# Fitting a minibinder to phosphatidylglycerophosphatase and protein-tyrosine phosphatase 1

The binder covers a largely hydrophobic surface of its target, phosphatidylglycerophosphatase and protein-tyrosine phosphatase 1, formed by a helix and nearby loops and bordered by charged residues. All structures and binding outcomes here are computed, not measured.

Target sequence: MAATALLEAGLARVLFYPTLLYTLFRGKVPGRAHRDWYHRIDPTVLLGALPLRSLTRQLVQDENVRGVITMNEEYETRFLCNSSQEWKRLGVEQLRLSTVDMTGIPTLDNLQKGVQFALKYQSLGQCVYVHCKAGRSRSATMVAAYLIQVHKWSPEEAVRAIAKIRSYIHIRPGQLDVLKEFHKQITARATKDGTFVISKT

Starting binder, 73 residues: SIKEELKELAFPMFMAAFAMSALKAAIIKKAKESGNPEEEEELLKAHKDVFKELFEELRVAYEKLKEEEEDDE

Predicted structure:
């Protein structure tokens, strides 16, 4: 691992609790500074911050969540979140797509896995909670990939649709690049199969 | 081990405490600069609520690890 990557990973670990605390704080302040913990993006998918154990009943019972896509590394969820086994005992399947905080870019393979996972729950009429630490970057990238697949939107259209609901998301240039690659793969497969829809945007 | 995981919880608690202190100092500084006591009261209430919530979550995590240690004996 390059020295730069080691330093960035170490910084993410040191800053995890301070930045989580700030995220919690923004959820408690009133007015324009307020930031909700999570938002429903469509009938299937919710996008949000770290699912603290105290949020479990709300997600499972009130939001009908039966799948969880976790973009976090293990250290981020170890103490404050349900383990995969704890989720399973509640009837919830967890898919972990570990991505380094602050600098990490989900792989194309992980985007495909997350999309297939979300589509499974869509077909069952059940919901999926897609999250990272703050619900702004890693998980927003994952949700954008889902919207690209479902609506055949461009990456920019998908990001704009999410931002209309959760205005404080932050898609970094590298994350947008992988969404463009994902969109190219979908478009290439549709053209090869002889069926495709070209979005004019 | 569970005993090592209990020790590893200390660093998160230290970082949370430092961050809570820094946030409170920032709120007080902003309030002095703005002279808005209603805003200060709202932000200090939010700060207090975050402290309660986060440290309760960490307390629950500690107790779950303790239960696992007792079951391993």
């Amino acid at each position: 691992m390059a020295a730069t990557a080691l330093l960035e990973a170490g910084l993410a670990r040191v800053l995890f609790y301070p930045t989580l605390l700030y995220t919690l704080f923004r959820g408690k302040v009133p007015g324009r500074a307020h930031r909700d913990w999570y938002h429903r993006i469509d009938p299937t998918v919710l996008l949000g911050a770290l699912p603290l154990r105290s949020l479990t009943r709300q997600l499972v019972q009130d939001e009908n969540v039966r799948g969880v896509i976790t973009m976090n590394e293990e250290y981020e969820t170890r103490f404050l979140c349900n383990s995969s086994q704890e989720w399973k005992r509640l009837g919830v399947e967890q898919l972990r797509l570990s991505t380094v905080d602050m600098t990490g870019i989900p792989t194309l393979d992980n985007l495909q896995k997350g999309v297939q996972f979300a589509l499974k729950y869509q077909s069952l009429g059940q919901c999926v909670y897609v999250h990272c630490k703050a619900g702004r970057s890693r998980s927003a990238t994952m949700v954008a990939a889902y919207l690209i697949q479902v609506h055949k939107w461009s990456p920019e259209e998908a990001v704009r649709a999410i931002a209309k609901i959760r205005s404080y998301i932050h898609i970094r240039p590298g994350q947008l690049d992988v969404l463009k690659e994902f969109h190219k793969q979908i478009t290439a497969r549709a053209t090869k199969d002889g069926t495709f829809v070209i979005s004019k945007t | 081990s569970i005993k090592e995981e209990l020790k590893e919880l200390a660093f998160p608690m230290f970082m949370a405490a430092f961050a809570m202190s820094a946030l409170k100092a920032a709120i007080i500084k902003k309030a002095k600069e703005s002279g808005n006591p209603e805003e200060e009261e709202e932000l200090l209430k939010a700060h207090k609520d975050v402290f309660k919530e986060l440290f309760e979550e960490l307390r629950v995590a500690y107790e779950k690890l303790k239960e696992e240690e007792e079951d391993d004996e």

Two binder helices face the target. Each variant mutates the reference, the best binder so far, and is compared with it. Mutations carry forward only when a variant becomes the reference.

## The hydrophobic face and its borders

Problem: On binder helix 2, L43 touches target F25 and V29, while V50 nestles among target L21, L24, F25 and K28. Does L43F/V50Y improve recognition?

Solution: No, predicted recognition worsens greatly, and the binder cannot be placed reliably. One or both aromatic rings may be too bulky.

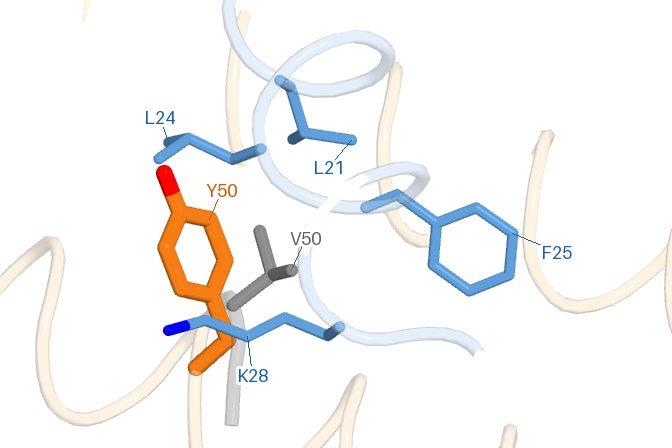
V50Y overlaid on the reference pose, with the old side chain gray, the new orange, and target L21, L24, F25 and K28 blue. These views use one predicted model apiece and draw its polar contacts as dashes; only those that persist from model to model count as bonds in the text.

Problem: E5 on binder helix 1 only grazes target F79. Would you estimate that E5V strengthens, weakens or preserves binding?

Solution: Preserves it, by this estimate. Valine rests against F79, while binder L54 loses target L24. This peripheral packing seems to add little.

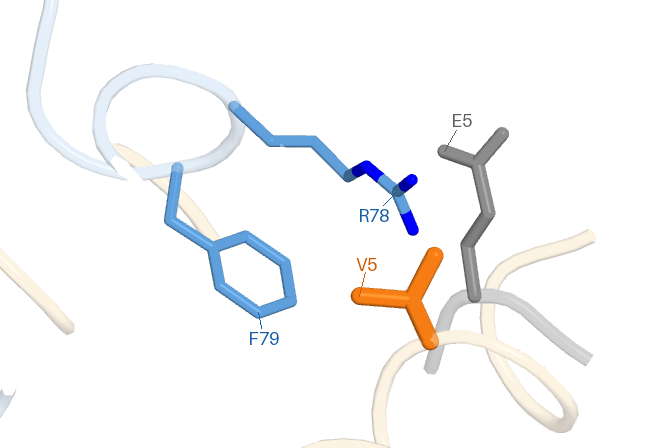
E5V beside target R78 and F79.

Problem: E57 on helix 2 touches target L52 and hydrogen-bonds to target S54. With E57H, would binding get stronger?

Solution: No, predicted binding stays about the same. Histidine keeps both interactions, suggesting that neither needs a negative charge.

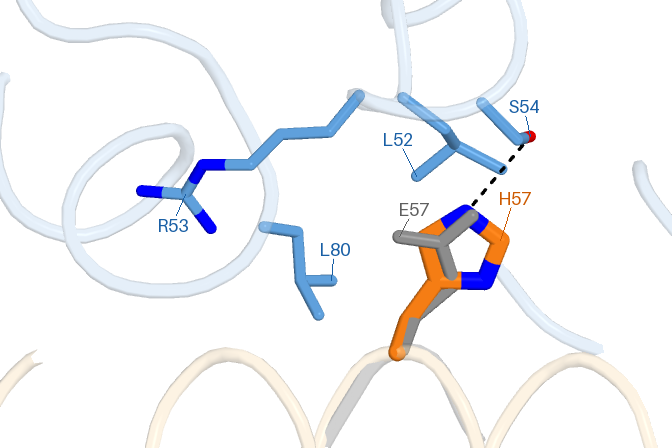
E57H near target L52, R53 and S54.

Problem: Binder E5 skims target F79, and L54 on helix 2 meets target L21 and L24. Does E5D/L54W improve binding, or is it a liability?

Solution: It is a large predicted liability, with no dependable bound arrangement. Tryptophan may overcrowd the leucines, though its effect is not separated from E5D.

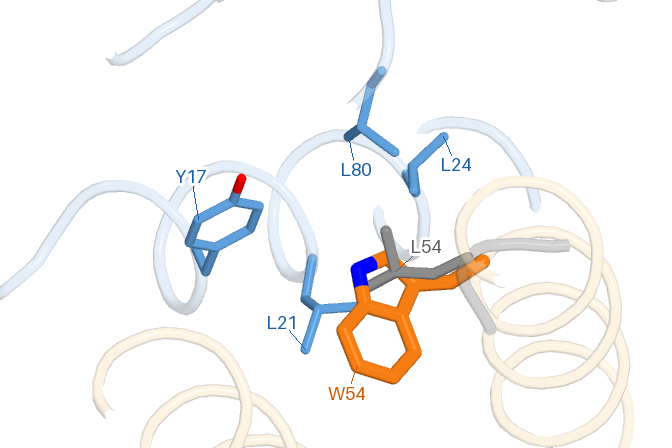
L54W among target Y17, L21, L24 and L80.

Problem: On helix 1, E8 forms a salt bridge with target R78, and I27 leans on target F25. Is E8M/I27A an upgrade or a downgrade?

Solution: A steep downgrade, as modelled. Neither new residue holds a steady contact, so the lost bridge, the lost packing or both could be responsible.

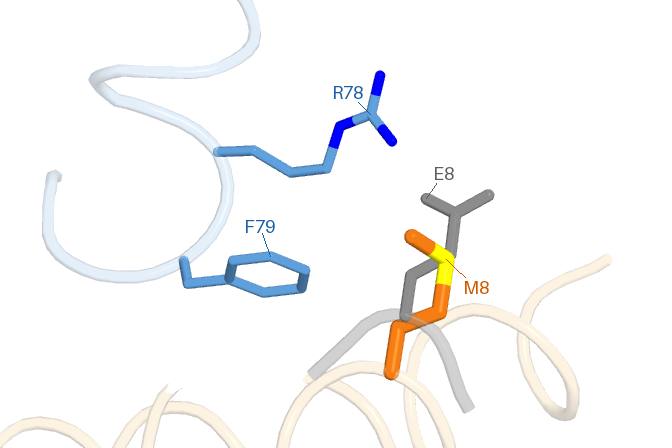
E8M beside target R78 and F79.

Problem: K64 on helix 2 pairs with target E86 but lies against the similarly charged target R53. Does K64Q improve recognition?

Solution: No, predicted recognition is far worse. Glutamine only brushes R53 and loses the salt bridge. Attraction to E86 probably outweighs the repulsion lysine experiences.

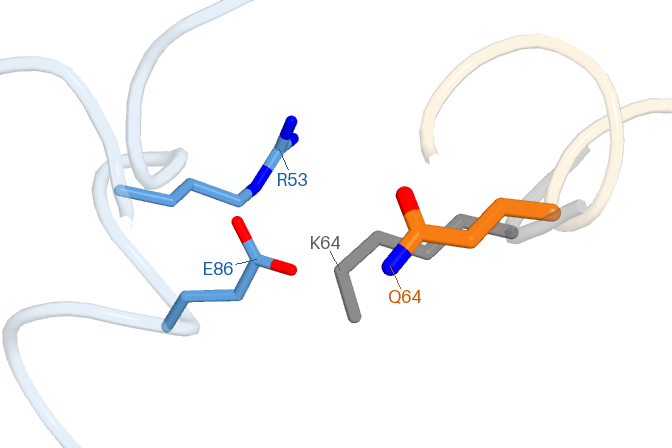
K64Q with target R53 and E86.

Problem: A19 on helix 1 touches target P18, and E53 on helix 2 bridges to target K28. Does A19V/E53D strengthen, weaken or preserve binding?

Solution: Weakens it greatly, by this estimate. Valine meets target L21 instead, and aspartate keeps the bridge. These contacts do not explain so large a loss.

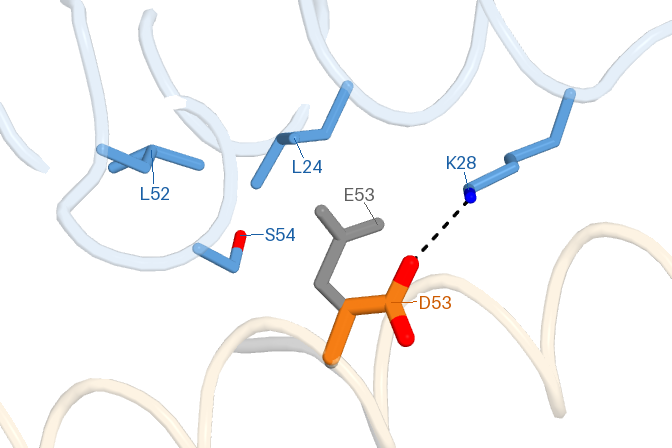
E53D near target L24, K28 and L52.

Problem: Binder A19 sits against target P18, and binder L54 against target L21 and L24. With A19S/L54V, would binding get stronger?

Solution: Yes, it is predicted to strengthen, and this variant becomes the reference. Serine touches P18 and L21, while valine keeps only L21. Binder M15 gains target Y17, and binder E57 gains a backbone hydrogen bond to target R53. The helices may settle more favorably, but neither mutation can be credited alone.

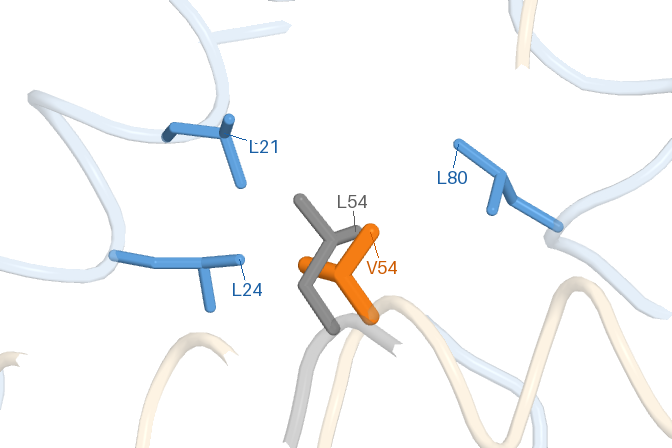
L54V among target L21, L24 and L80.

## Around target L24, F25 and K28

Problem: D49 on helix 2 lies against target K28. Does D49S improve binding, or is it a liability?

Solution: It is a predicted liability. Serine still touches K28, so the cost may come from removing a negative charge near the lysine.

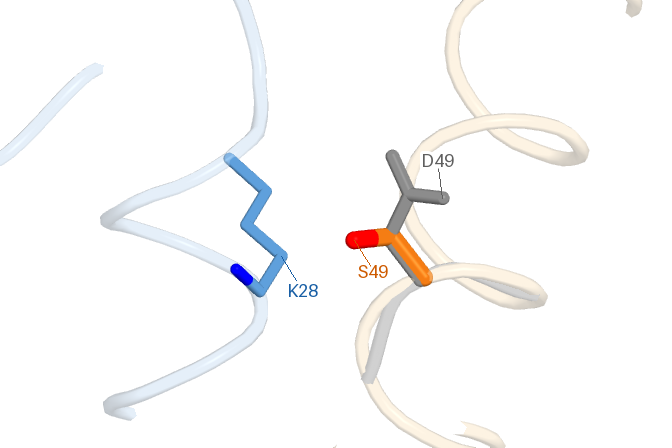
D49S beside target K28.

Problem: Binder I27 rests on target F25. Is I27A alone an upgrade or a downgrade?

Solution: A large predicted downgrade. Alanine still reaches F25 but probably covers much less of its ring. This mutation could also account for the E8M/I27A result.

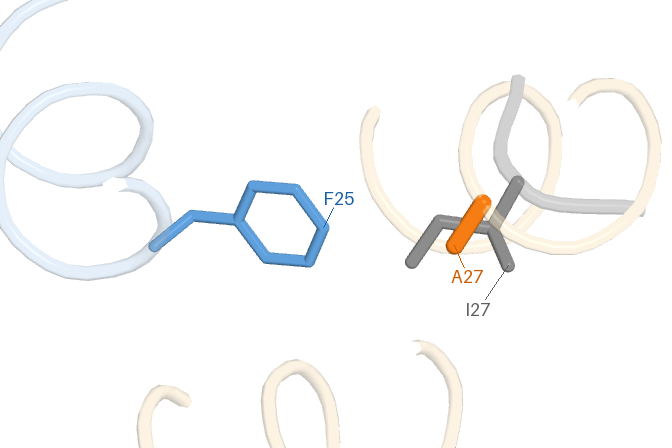
I27A beside target F25.

Problem: Binder E53 bridges to target K28 and now touches target L52. Does E53V improve recognition?

Solution: No, predicted recognition is essentially unaffected. Valine trades those contacts for target L24, and the hydrophobic packing may offset the lost bridge.

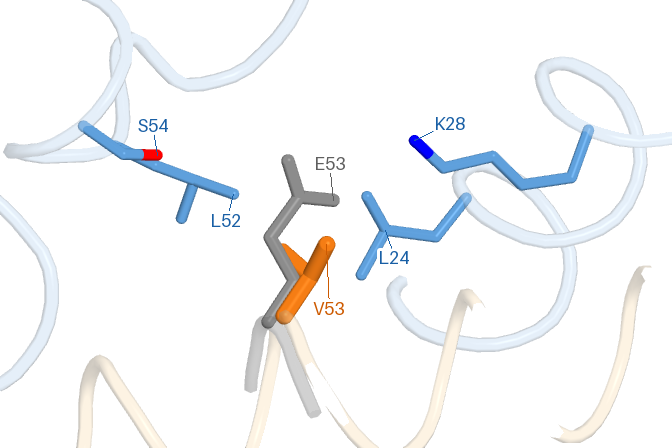
E53V near target L24, K28 and L52.

Problem: Binder V54 touches only target L21. What is your estimate of how V54I affects binding?

Solution: It strengthens binding, by this estimate, and joins A19S in the reference. Isoleucine reaches target L21, L24 and L80, although binder E57 loses its salt bridge and backbone hydrogen bond to target R53. Its shape seems to fill this hydrophobic hollow better than valine's.

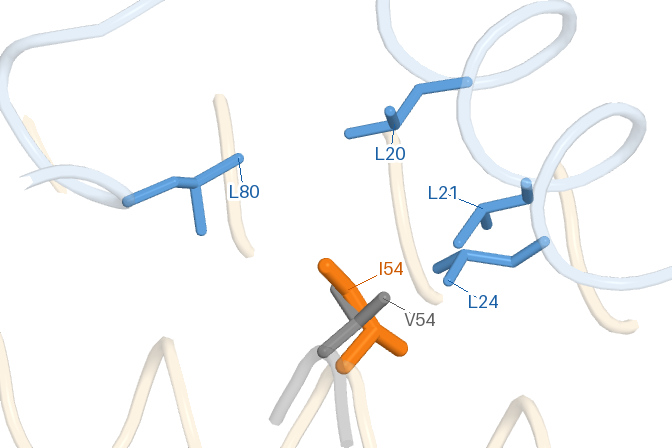
V54I among target L20, L21, L24 and L80.

## Around target F79 and its neighbors

Problem: Binder E8 forms a salt bridge with target R78. If the binder carried E8D, would binding get stronger?

Solution: No, it is expected to stay about the same. Aspartate keeps the bridge and touches target F79, while binder E5 loses a bridge to R78. The changes may cancel.

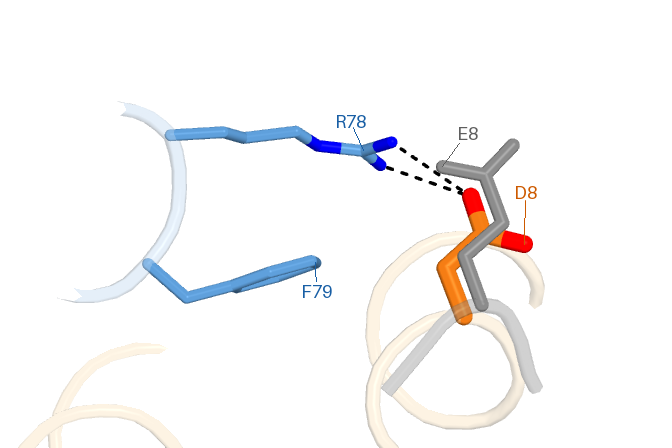
E8D beside target R78 and F79.

Problem: On helix 2, E53 engages target K28 and L52, and L58 touches target L80. Does E53A/L58V improve binding, or is it a liability?

Solution: A liability, as computed. Alanine hardly reaches K28, and valine contacts target F79 in place of L80. Either shortened side chain may leave a gap.

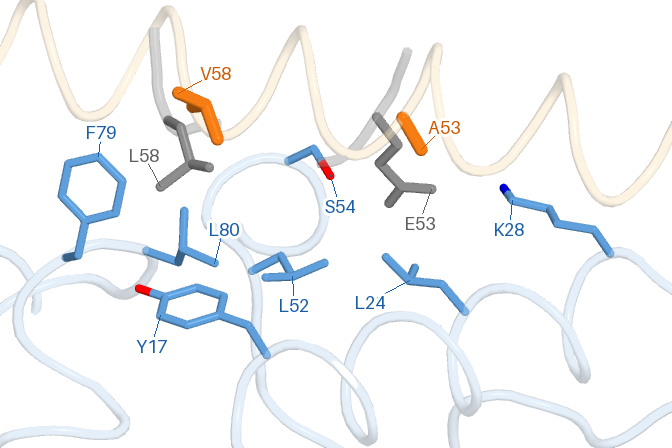
E53A/L58V with target K28, L52, F79 and L80.

Problem: L9 on helix 1 presses against target F79. Is L9M an upgrade or a downgrade?

Solution: Neither; the prediction is a sideways move. Methionine keeps the contact, suggesting that either hydrophobic side chain suits the ring.

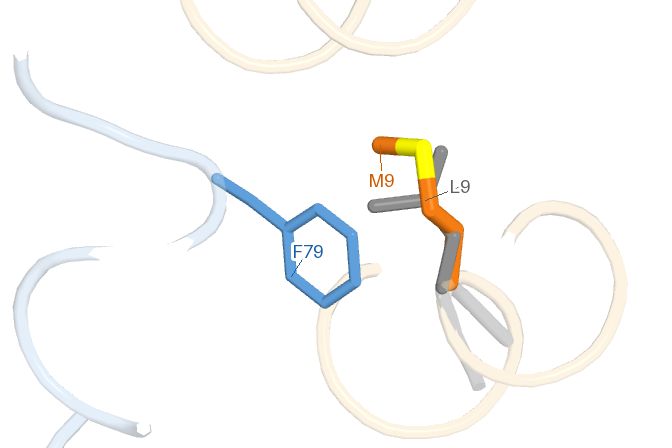
L9M beside target F79.

Problem: P12 on helix 1 touches target Y17 and F79. Does P12D improve recognition?

Solution: Yes, predicted recognition improves, and this variant becomes the reference. Aspartate keeps both contacts, hydrogen-bonds to Y17 and forms a salt bridge with target R13. These polar partners probably explain the gain, and removing proline may also regularize the helix.

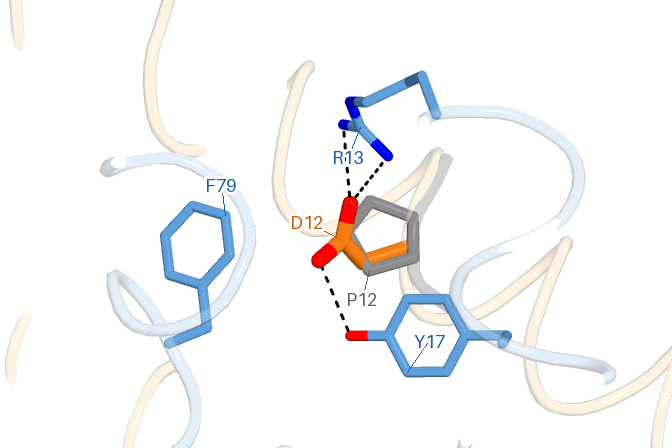
P12D with target R13, Y17 and F79.

## The whole interface

The best design carries P12D/A19S/L54I and is predicted to bind far better than the start, with a confidently modelled interface.

Final sequence: SIKEELKELAFDMFMAAFSMSALKAAIIKKAKESGNPEEEEELLKAHKDVFKEIFEELRVAYEKLKEEEEDDE

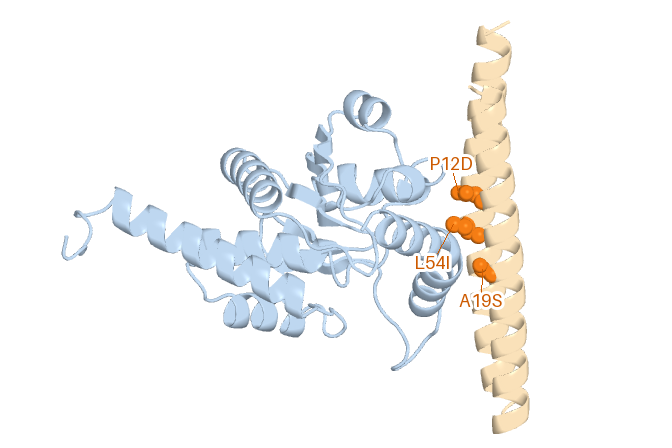
The final complex, with the target pale blue, the binder pale orange and the P12D/A19S/L54I side chains as orange spheres.

The predictions favor a center of aliphatic binder side chains: I54 among the target's leucines, and L23, I27, L43 and V50 around target F25. Small S19 lies against target Y17 and P18, although its own contribution is never isolated.

Around that center, they favor complementary charges: binder D12 for target R13, binder D49 near target K28, and binder K64 for target E86. Binder position 8 accepts either acid, and positions 5, 9, 53 and 57 tolerate the single mutations tried.

The predictions argue against shrinking binder I27 or neutralizing binder D49 or K64. On the less certain evidence of paired mutations, they also discourage aromatic bulk at binder positions 43, 50 and 54, and the combinations A19V/E53D and E53A/L58V.